Side-chain changes in a minibinder against a Vibrio ankyrin repeat domain-containing protein

The binder covers a mostly helical surface of an ankyrin repeat domain-containing protein from Vibrio. Acidic and hydrophobic side chains sit together at one end, serines and asparagines line the middle, and a hydrophobic patch bordered by a lysine forms the other end.

Target sequence, possibly a single domain of the protein: MKKVIAAIACSVLLLFSLRPTEDTLMECALGSEIKIFSATSCMSYFNLFGVSDDLNTHLNETYNLSSLLNSPTEYKFFFAEKLIDGGYNINEEVGSSGLPIHSAIINNDTQTLKWLLDRGANPSTVDSISNMNAYEFIEFMQHKNSTPEREEIRKILQDAYLS

Starting 64-residue minibinder: SEDEEEYLEIARKVKRRGGDSPEAREVLREAEEALEAYRRNPGARALYNVQMVRLKLVYFHALN

The two are predicted to dock like this:
């Protein structure tokens, strides 16, 4: 019994030493080209081991959500959710890359736009690059070049305004 | 690659739209540096920097 308890304690201590680093988290969030982990393995790893409060704070001050959501990886929303759970303010800029909601608009990314709105992105927030809120920005974009994709973005934002 | 060609096409659009302006030259310099760093040492940090600058290029093109 005492040897089994000691073995369990050593195993628990070894598992805590495997907690994710910044590099591992970034490899998982962006790293389809690294090919060390499948998307499922990465998500299971972070669900099982978690991310320390200090690392969460560092990531939220260092990494721009706009750039992560612009990633081609299929699990970008999983890692963006981890940042938001860790305290990332979806309505504040990190660095010079603007707000995530403006990035979704400019990229005609209706999936990401809806995801952001569901997570509390505020279309009335003015970004520092355009000096417009999301409602003004889509009207500006439509004025420059009206497209069906931009009209779909406009309708999504109209629905958010009326709700 | 396909993603790299998209990145370079966006940069060409920025060069055509921005000309020799200091703002266009700076973002194009950042774009070249990020891509070269990624080519030398592919990894998540280098890819993040490429994605960050890609977004700057898209913004420049849209606003100008």
């Amino acid at each position: 019994m005492k040897k089994v308890i000691a073995a369990i304690a050593c195993s628990v201590l070894l598992l805590f030493s495997l907690r994710p680093t910044e590099d591992t988290l970034m490899e998982c969030a962006l790293g389809s080209e690294i090919k060390i982990f499948s998307a499922t393995s990465c998500m299971s790893y972070f669900n099982l081991f978690g991310v320390s409060d200090d690392l969460n704070t560092h990531l939220n001050e260092t990494y721009n959500l706009s750039s992560l959501l612009n990633s081609p990886t299929e699990y970008k929303f999983f890692f963006a959710e981890k940042l938001i759970d860790g305290g990332y303010n979806i309505n504040e800029e990190v660095g010079s890359s603007g707000l995530p909601i403006h990035s979704a608009i400019i990229n005609n990314d209706t999936q990401t736009l809806k995801w952001l709105l569901d997570r509390g992105a505020n279309p009335s927030t003015v970004d520092s690059i355009s000096n417009m809120n999301a409602y003004e920005f889509i009207e500006f974009m439509q004025h420059k070049n009206s497209t069906p994709e931009r009209e779909e973005i406009r309708k999504i934002l109209q629905d958010a305004y009326l709700s | 690659s396909e993603d790299e060609e998209e990145y370079l096409e966006i940069a060409r659009k920025v060069k055509r739209r921005g000309g020799d302006s200091p703002e266009a030259r700076e973002v194009l310099r950042e774009a070249e540096e990020a891509l070269e760093a990624y080519r030398r040492n592919p990894g998540a940090r280098a890819l993040y920097n490429v994605q960050m600058v890609r977004l700057k290029l898209v913004y420049f093109h849209a606003l100008n």

Helix 3 of the binder runs along this surface. Its residues 44 to 48 face the acidic end, 51 to 55 the polar middle, and 58 to 63 the hydrophobic patch. All structures and changes in binding described here are computed predictions, not measurements. Each candidate is made from the best design so far, called the parent, and compared with it. Changes always refer to binder residues.

Candidate 1. The R45L+L47E variant brings no predicted gain or loss, and the parent stays. At the acidic end, binder Leu45 still rests against target Tyr63 but gives up arginine's hydrogen bond to it and the salt bridges to target Glu22 and Asp23. Binder Glu47 only grazes target Leu30, where leucine packed. The contacts do not explain why these losses cost so little.

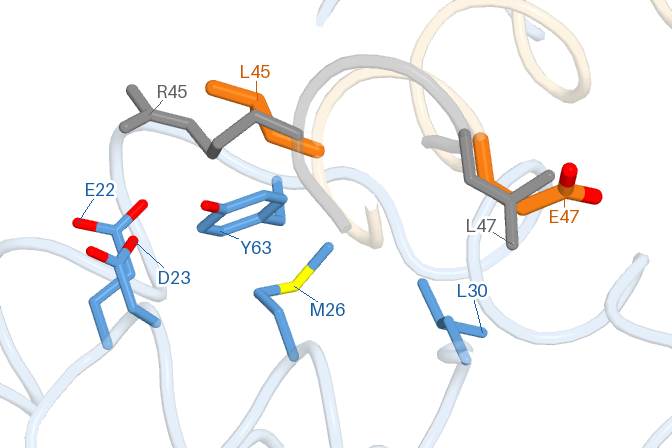
R45L+L47E beside target Glu22, Asp23, Leu30 and Tyr63, with old side chains gray, new ones orange and target residues blue. Throughout, dashed lines are the polar contacts of just the one model drawn; the text follows the consensus of the predictions, so the two can differ.

Candidate 2. The binder with Y48H+M52Y is predicted to be far weaker than the parent. In the parent, binder Tyr48 lies against target Met26, Tyr63 and Ser67 and hydrogen-bonds to the backbone of target Asn64, while binder Met52 touches target Ser67. The variant cannot be placed reliably. A smaller ring at 48, a bulkier residue at 52, or both may spoil the fit.

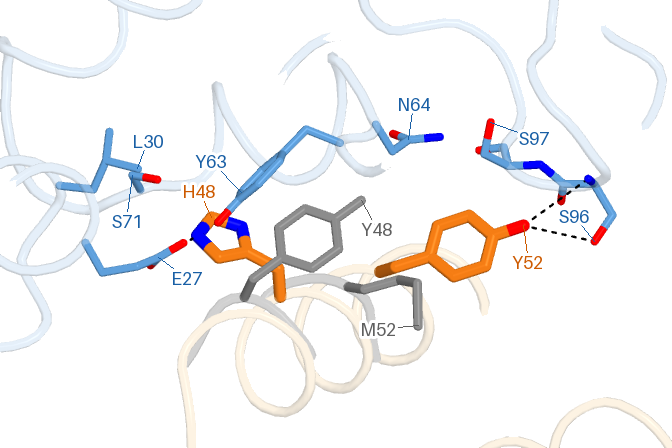
Y48H+M52Y with target Tyr63, Asn64, Ser96 and Ser97.

Candidate 3. The R45K+Q51L variant is expected to bind the target better and becomes the parent. Binder Lys45 keeps the salt bridges to target Glu22 and Asp23 but leaves Tyr63. Where glutamine offered a hydrogen bond to target Asn70, binder Leu51 bonds to it through the backbone and also packs against target Asn70 and Ser71. The added packing may help, although neither change is tested alone.

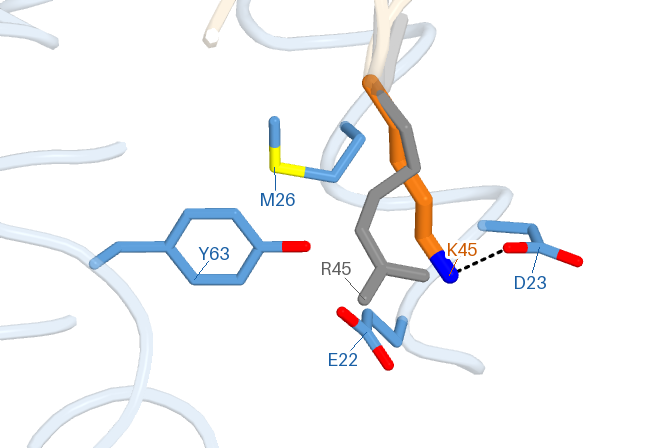
R45K with target Glu22, Asp23, Met26 and Tyr63.

Candidate 4. The A44N+A62V variant is dropped, with much worse predicted binding. In the parent, binder Ala44 nestles against target Met26, Glu27 and Leu30, its backbone bonded to Glu27, while the backbone of binder Ala62 bonds to target Lys144. Both ends of the interface change at once, and without a dependable model of the complex the cause is unresolved.

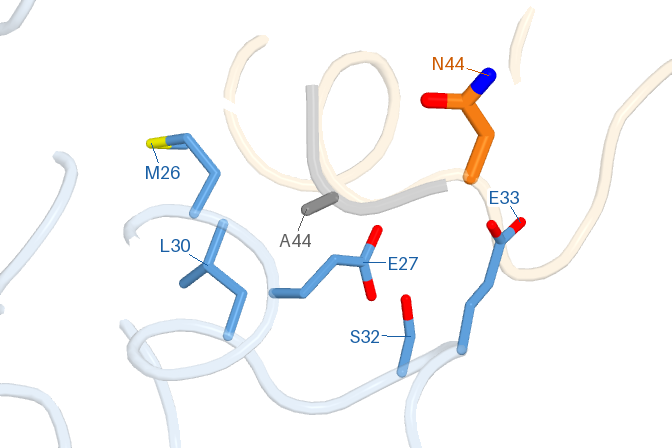
A44N laid onto the parent's pose, near target Met26, Glu27 and Leu30.

Candidate 5. The binder with R54E+L55P is computed to be far weaker than the parent. Binder Arg54 normally hydrogen-bonds to target Asn70 and Asn107, and binder Leu55 covers target Ser66 and Ser103. No convincing bound arrangement emerges. Proline lacks the amide hydrogen that a helix needs and may distort helix 3, while the charge reversal could add to the damage.

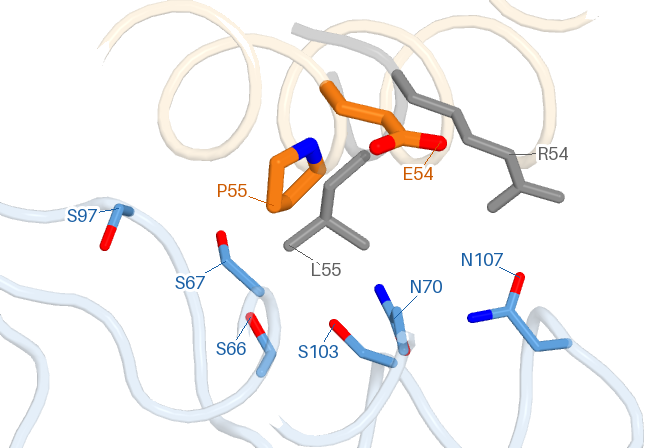
R54E+L55P with target Ser66, Asn70, Ser103 and Asn107.

Candidate 6. The Y48E+A62V variant is predicted to bind much worse. Binder Glu48 still reaches target Tyr63, Asn64 and Ser67, but loses tyrosine's packing against target Met26 and Leu68. Nearby, binder Ala44 slips from target Met26 and Glu27 toward Asp23. Binder Val62 trades the backbone bond to target Lys144 for contact with Ile106 and Met141. A carboxylate plausibly substitutes poorly for the ring, though its effect is not isolated.

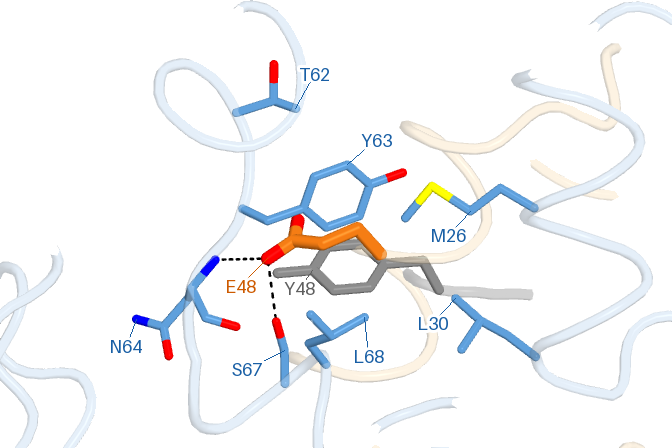
Y48E with target Met26, Tyr63, Asn64, Ser67 and Leu68.

Candidate 7. The R17F+M52G variant is set aside, with a large predicted loss in binding. In helix 1, binder Phe17 removes a positive charge near target Lys144 but finds no lasting contact. Binder Gly52, like methionine, only brushes the target. Elsewhere, contacts with target Asp23, Met26 and Leu30 are lost despite gains at Ser96 and Met141, perhaps because glycine loosens helix 3.

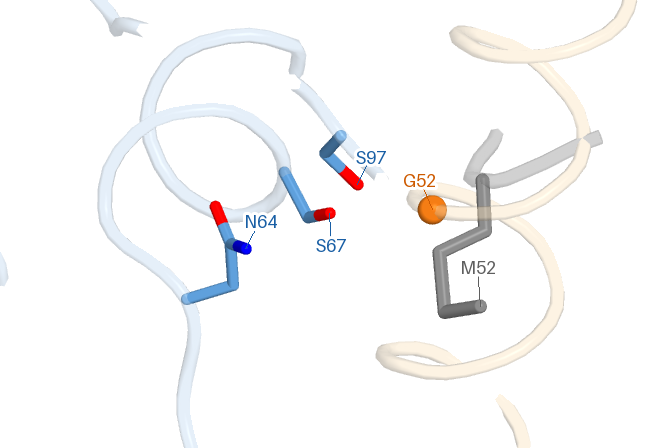
M52G with target Asn64, Ser67 and Ser97.

Candidate 8. The binder with A44R+N64P is expected to be far weaker than the parent. A long, charged arginine replaces the alanine seated against target Met26, Glu27 and Leu30. Proline replaces the binder's terminal Asn64, which only skims target Lys144. Position 44 has more contact to lose, but the variant's placement is too uncertain to assign a cause.

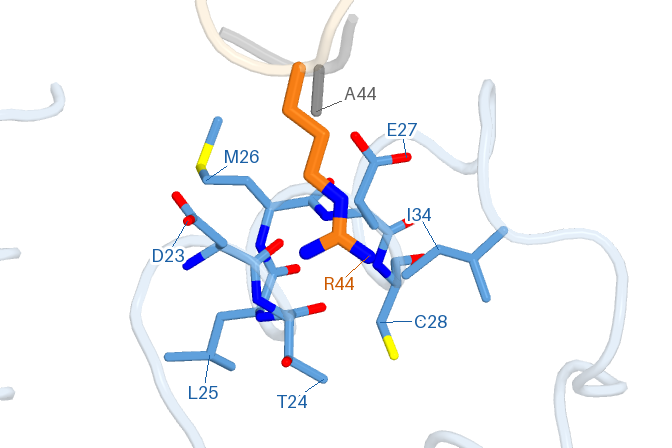
A44R laid onto the parent's pose, near target Asp23, Met26 and Glu27.

Candidate 9. The A44E+L55A variant binds much worse in the prediction, which yields no trustworthy complex. Binder Glu44 would bring negative charge close to target Asp23 and Glu27, and binder Ala55 would cover less of target Ser66 and Ser103 than leucine does. Either repulsion or lost packing could account for the result.

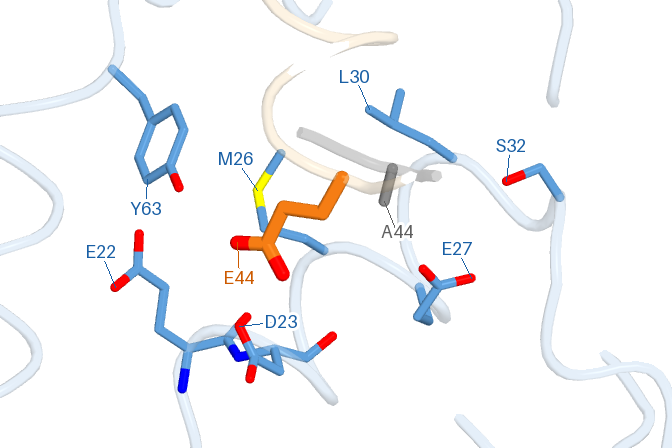
A44E laid onto the parent's pose, near target Asp23, Met26, Glu27 and Leu30.

Candidate 10. The L51Y+L55K variant is dropped, with worse predicted binding. Binder Tyr51 touches target Leu30 and Asn70 but loses the Ser71 contact and the backbone bond to Asn70. Binder Lys55 replaces leucine's packing with hydrogen bonds to target Asn64, Ser66, Ser67 and the Ser97 backbone. These bonds may not repay the cost of taking a charged group out of water.

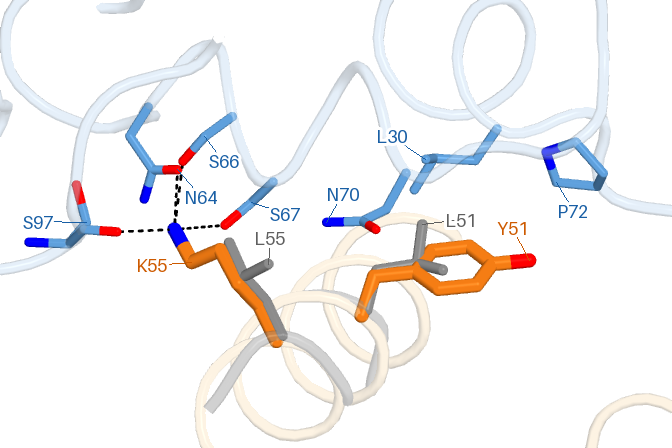
L51Y+L55K with target Leu30, Asn64, Ser66, Ser67, Asn70 and Ser97.

Candidate 11. The binder with L51I+Y59M is modelled as far weaker than the parent. Binder Ile51 still packs against target Asn70, without the backbone bond or the Ser71 contact. Binder Met59 keeps target Ile106 and Ile129 and adds Phe137, but loses tyrosine's hydrogen bond to target Asp127. Contacts at the acidic end also fall away, suggesting that the helix sits differently.

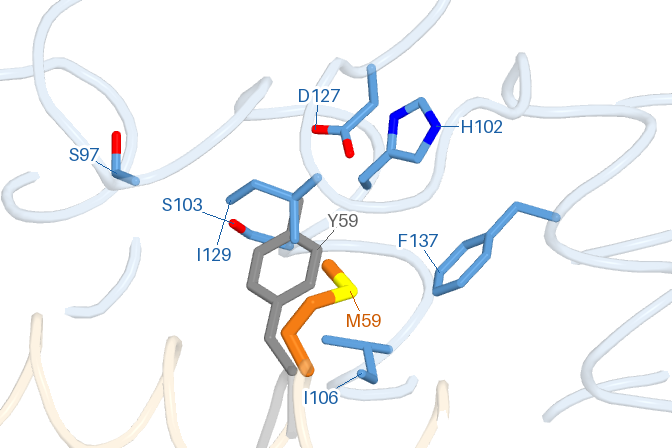
Y59M with target Ile106, Asp127, Ile129 and Phe137.

Candidate 12. The A44V+Y48E variant is expected to bind worse. Binder Val44 keeps alanine's packing partners but not its backbone bond to target Glu27. Binder Glu48 touches only target Leu30 and Tyr63, and binder Leu51 and Arg54 lose their hold on target Asn70. This second loss with Y48E supports the inference that the tyrosine helps seat the helix.

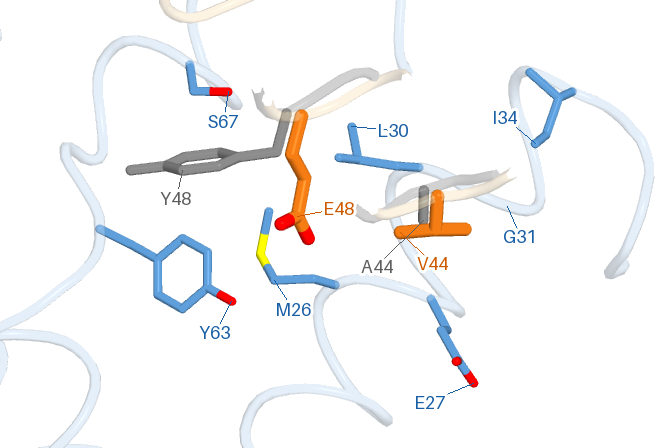
A44V+Y48E with target Met26, Glu27, Leu30 and Tyr63.

Candidate 13. The P42Y+A44Y variant shows neither gain nor loss in predicted binding and is not carried forward. Binder loop position 42 has no stable target contact before or after. Binder Tyr44 lies against target Asp23, Met26 and Glu27 and hydrogen-bonds to Asp23, which loses its salt bridge to binder Lys45. Since a large ring fits, size alone is unlikely to explain the earlier losses involving position 44.

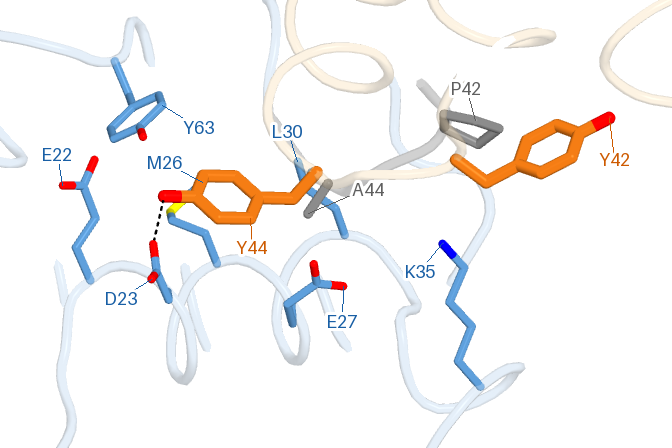
P42Y+A44Y with target Asp23, Met26, Glu27 and Leu30.

Candidate 14. The binder with Y48A+Y59Q is predicted to be weaker than the parent. Of tyrosine's broad contacts, binder Ala48 retains only target Tyr63. Binder Gln59 stays against target Ile106 and Ile129 and hydrogen-bonds to the backbone of target Ser97 in place of Asp127. Position 48 loses contacts whereas 59 exchanges them, making Y48A the likelier cause.

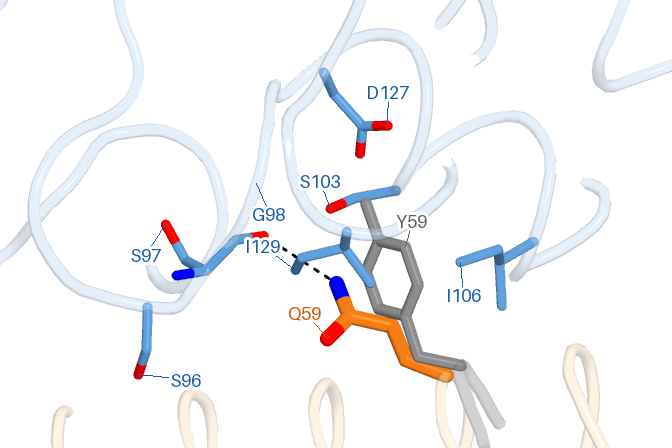
Y59Q with target Ser97, Ile106, Asp127 and Ile129.

Candidate 15. The L55P+A62K variant is computed to bind much worse and has no well-defined position on the target. Proline again replaces the mid-helix leucine that covers target Ser66 and Ser103. Binder Lys62 would put a positive charge near target Lys144, to which the alanine backbone bonds in the parent. Helix distortion and repulsion are both plausible.

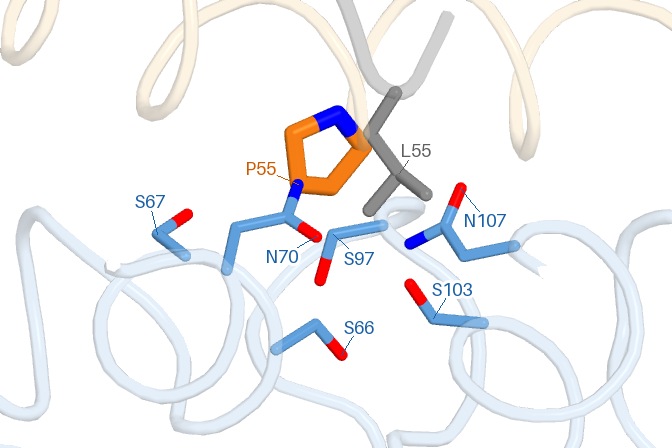
L55P with target Ser66, Ser67, Asn70 and Ser103.

Candidate 16. The V58L+Y59Q variant is kept as the new parent, with better predicted binding. Binder Leu58 meets target Ile106, as valine did. Binder Gln59 leaves target Ile106 and Asp127, keeps Ile129 and bonds to the Ser97 backbone, while binder Ala62 gains contact with target Met141. Leucine's greater preference for helices and glutamine's new bond may both contribute.

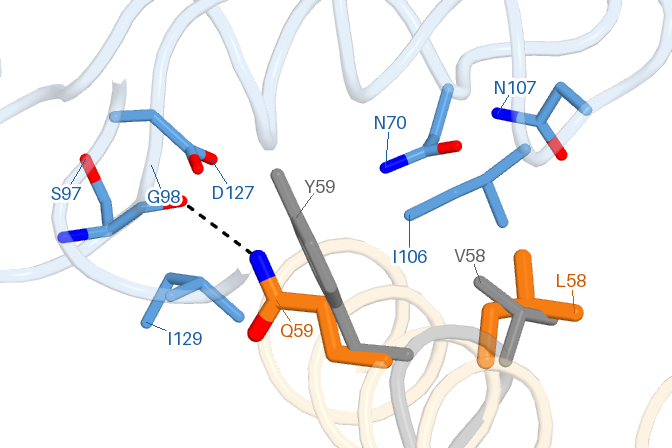
V58L+Y59Q with target Ser97, Ile106, Asp127 and Ile129.

Candidate 17. The binder with K45E+L55D is expected to be far weaker than the parent, and its complex cannot be modelled with confidence. Binder Glu45 would face target Glu22 and Asp23 with like charge, where lysine forms salt bridges. Binder Asp55 would replace leucine's packing against target Ser66 and Ser103 with a short carboxylate that is costly to bury. Either could be responsible.

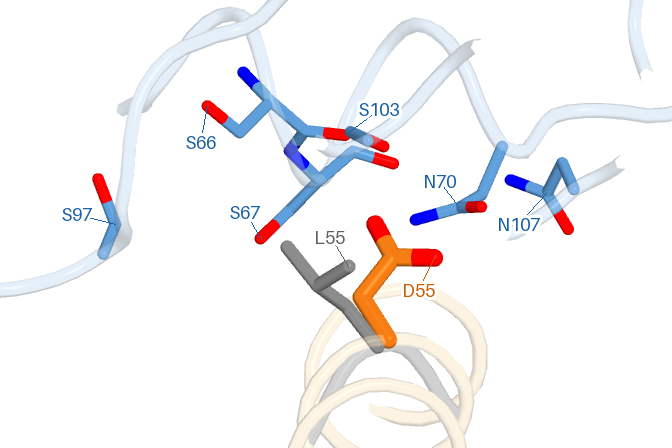
L55D laid onto the parent's pose, near target Ser66, Ser67 and Ser103.

Candidate 18. The D3G+M52L variant is predicted to bind about equally well, and the parent stays. Near the binder's N terminus, Gly3 loses aspartate's faint contact with target Pro72. Binder Leu52 lightly touches target Asn64, Ser67 and Ser97, much as methionine touches Ser67. Neither position appears to contribute much direct contact.

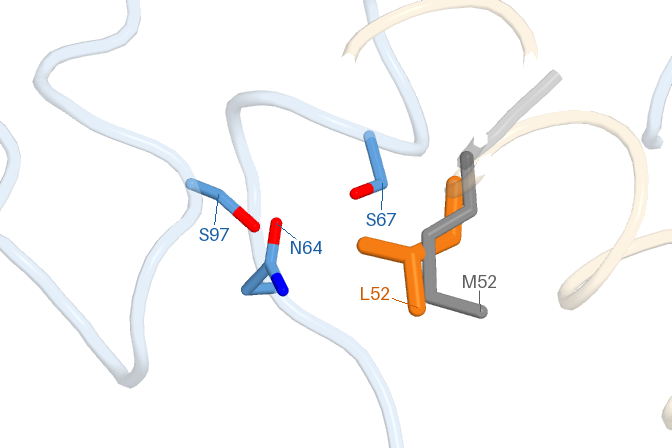
M52L with target Asn64, Ser67 and Ser97.

Candidate 19. The E2F+A62V variant is kept, with better predicted binding. Binder Phe2 just reaches target Pro72, whereas glutamate made no stable contact. Binder Val62 retains target Met141 and the backbone bond to Lys144 and adds Phe137, although binder His61 loses its own backbone bond to that lysine. Valine may fill the hydrophobic patch better, but it is not tested alone, and it accompanies large losses in candidates 4 and 6, with other partners and an earlier parent.

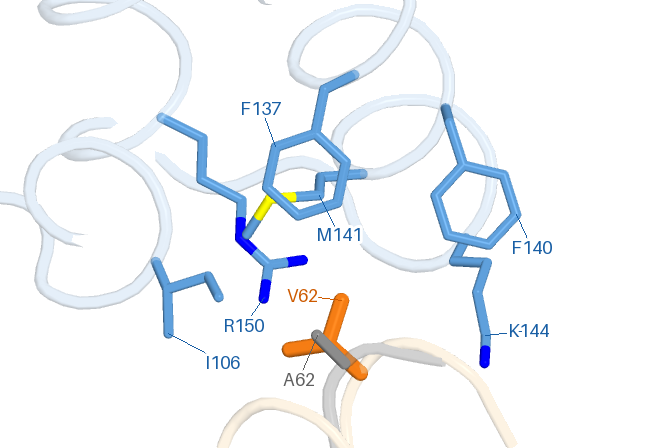
A62V with target Ile106, Phe137, Met141 and Lys144.

Candidate 19 is the best design overall and carries E2F+R45K+Q51L+V58L+Y59Q+A62V. It is predicted to bind far better than the starting design, and its interface is modelled with confidence.

Final sequence: SFDEEEYLEIARKVKRRGGDSPEAREVLREAEEALEAYRRNPGAKALYNVLMVRLKLLQFHVLN

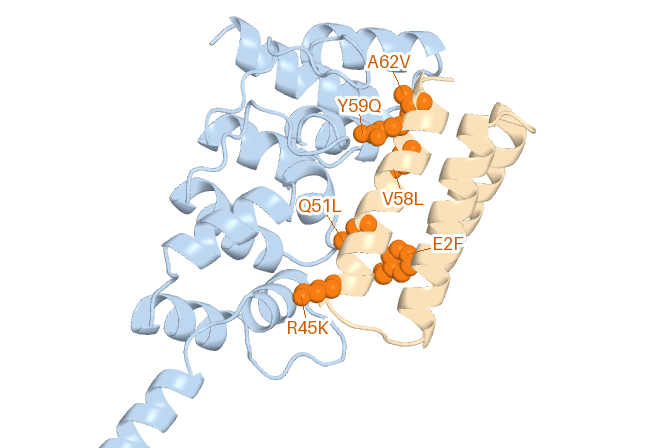
The whole final complex, with the target pale blue, the binder pale orange and side chains that differ from the start as orange spheres.

The predictions favor an unbroken helix 3 whose side chains match each part of the target surface, although the paired changes make every single-position preference an inference. At the acidic end, they favor binder Tyr48, which spans target Met26, Tyr63, Ser67 and Leu68 and hydrogen-bonds to target Asn64. Every candidate that replaces it fares worse. Binder Lys45 complements target Glu22 and Asp23, though a candidate with leucine there holds level. Alanine suits binder position 44, where tyrosine is also tolerated.

Across the polar middle, the predictions favor leucine packing, with binder Leu51 against target Asn70 and Ser71 and binder Leu55 against target Ser66 and Ser103. Binder Arg54 supplies hydrogen bonds to target Asn70 and Asn107, and methionine or leucine serves at binder position 52. At the hydrophobic end, they favor binder Leu58 on target Ile106, binder Val62 on target Phe137 and Met141, and binder Gln59 reaching the target Ser97 backbone. Binder Leu63, never varied, covers target Ile129, Ser130 and Phe140.

The binder changes to avoid, as judged from the predicted losses, are proline or glycine within helix 3, glutamate facing the acidic end, asparagine or arginine at 44, isoleucine or tyrosine at 51, a small or charged residue at 55, and removal of the tyrosine at 48.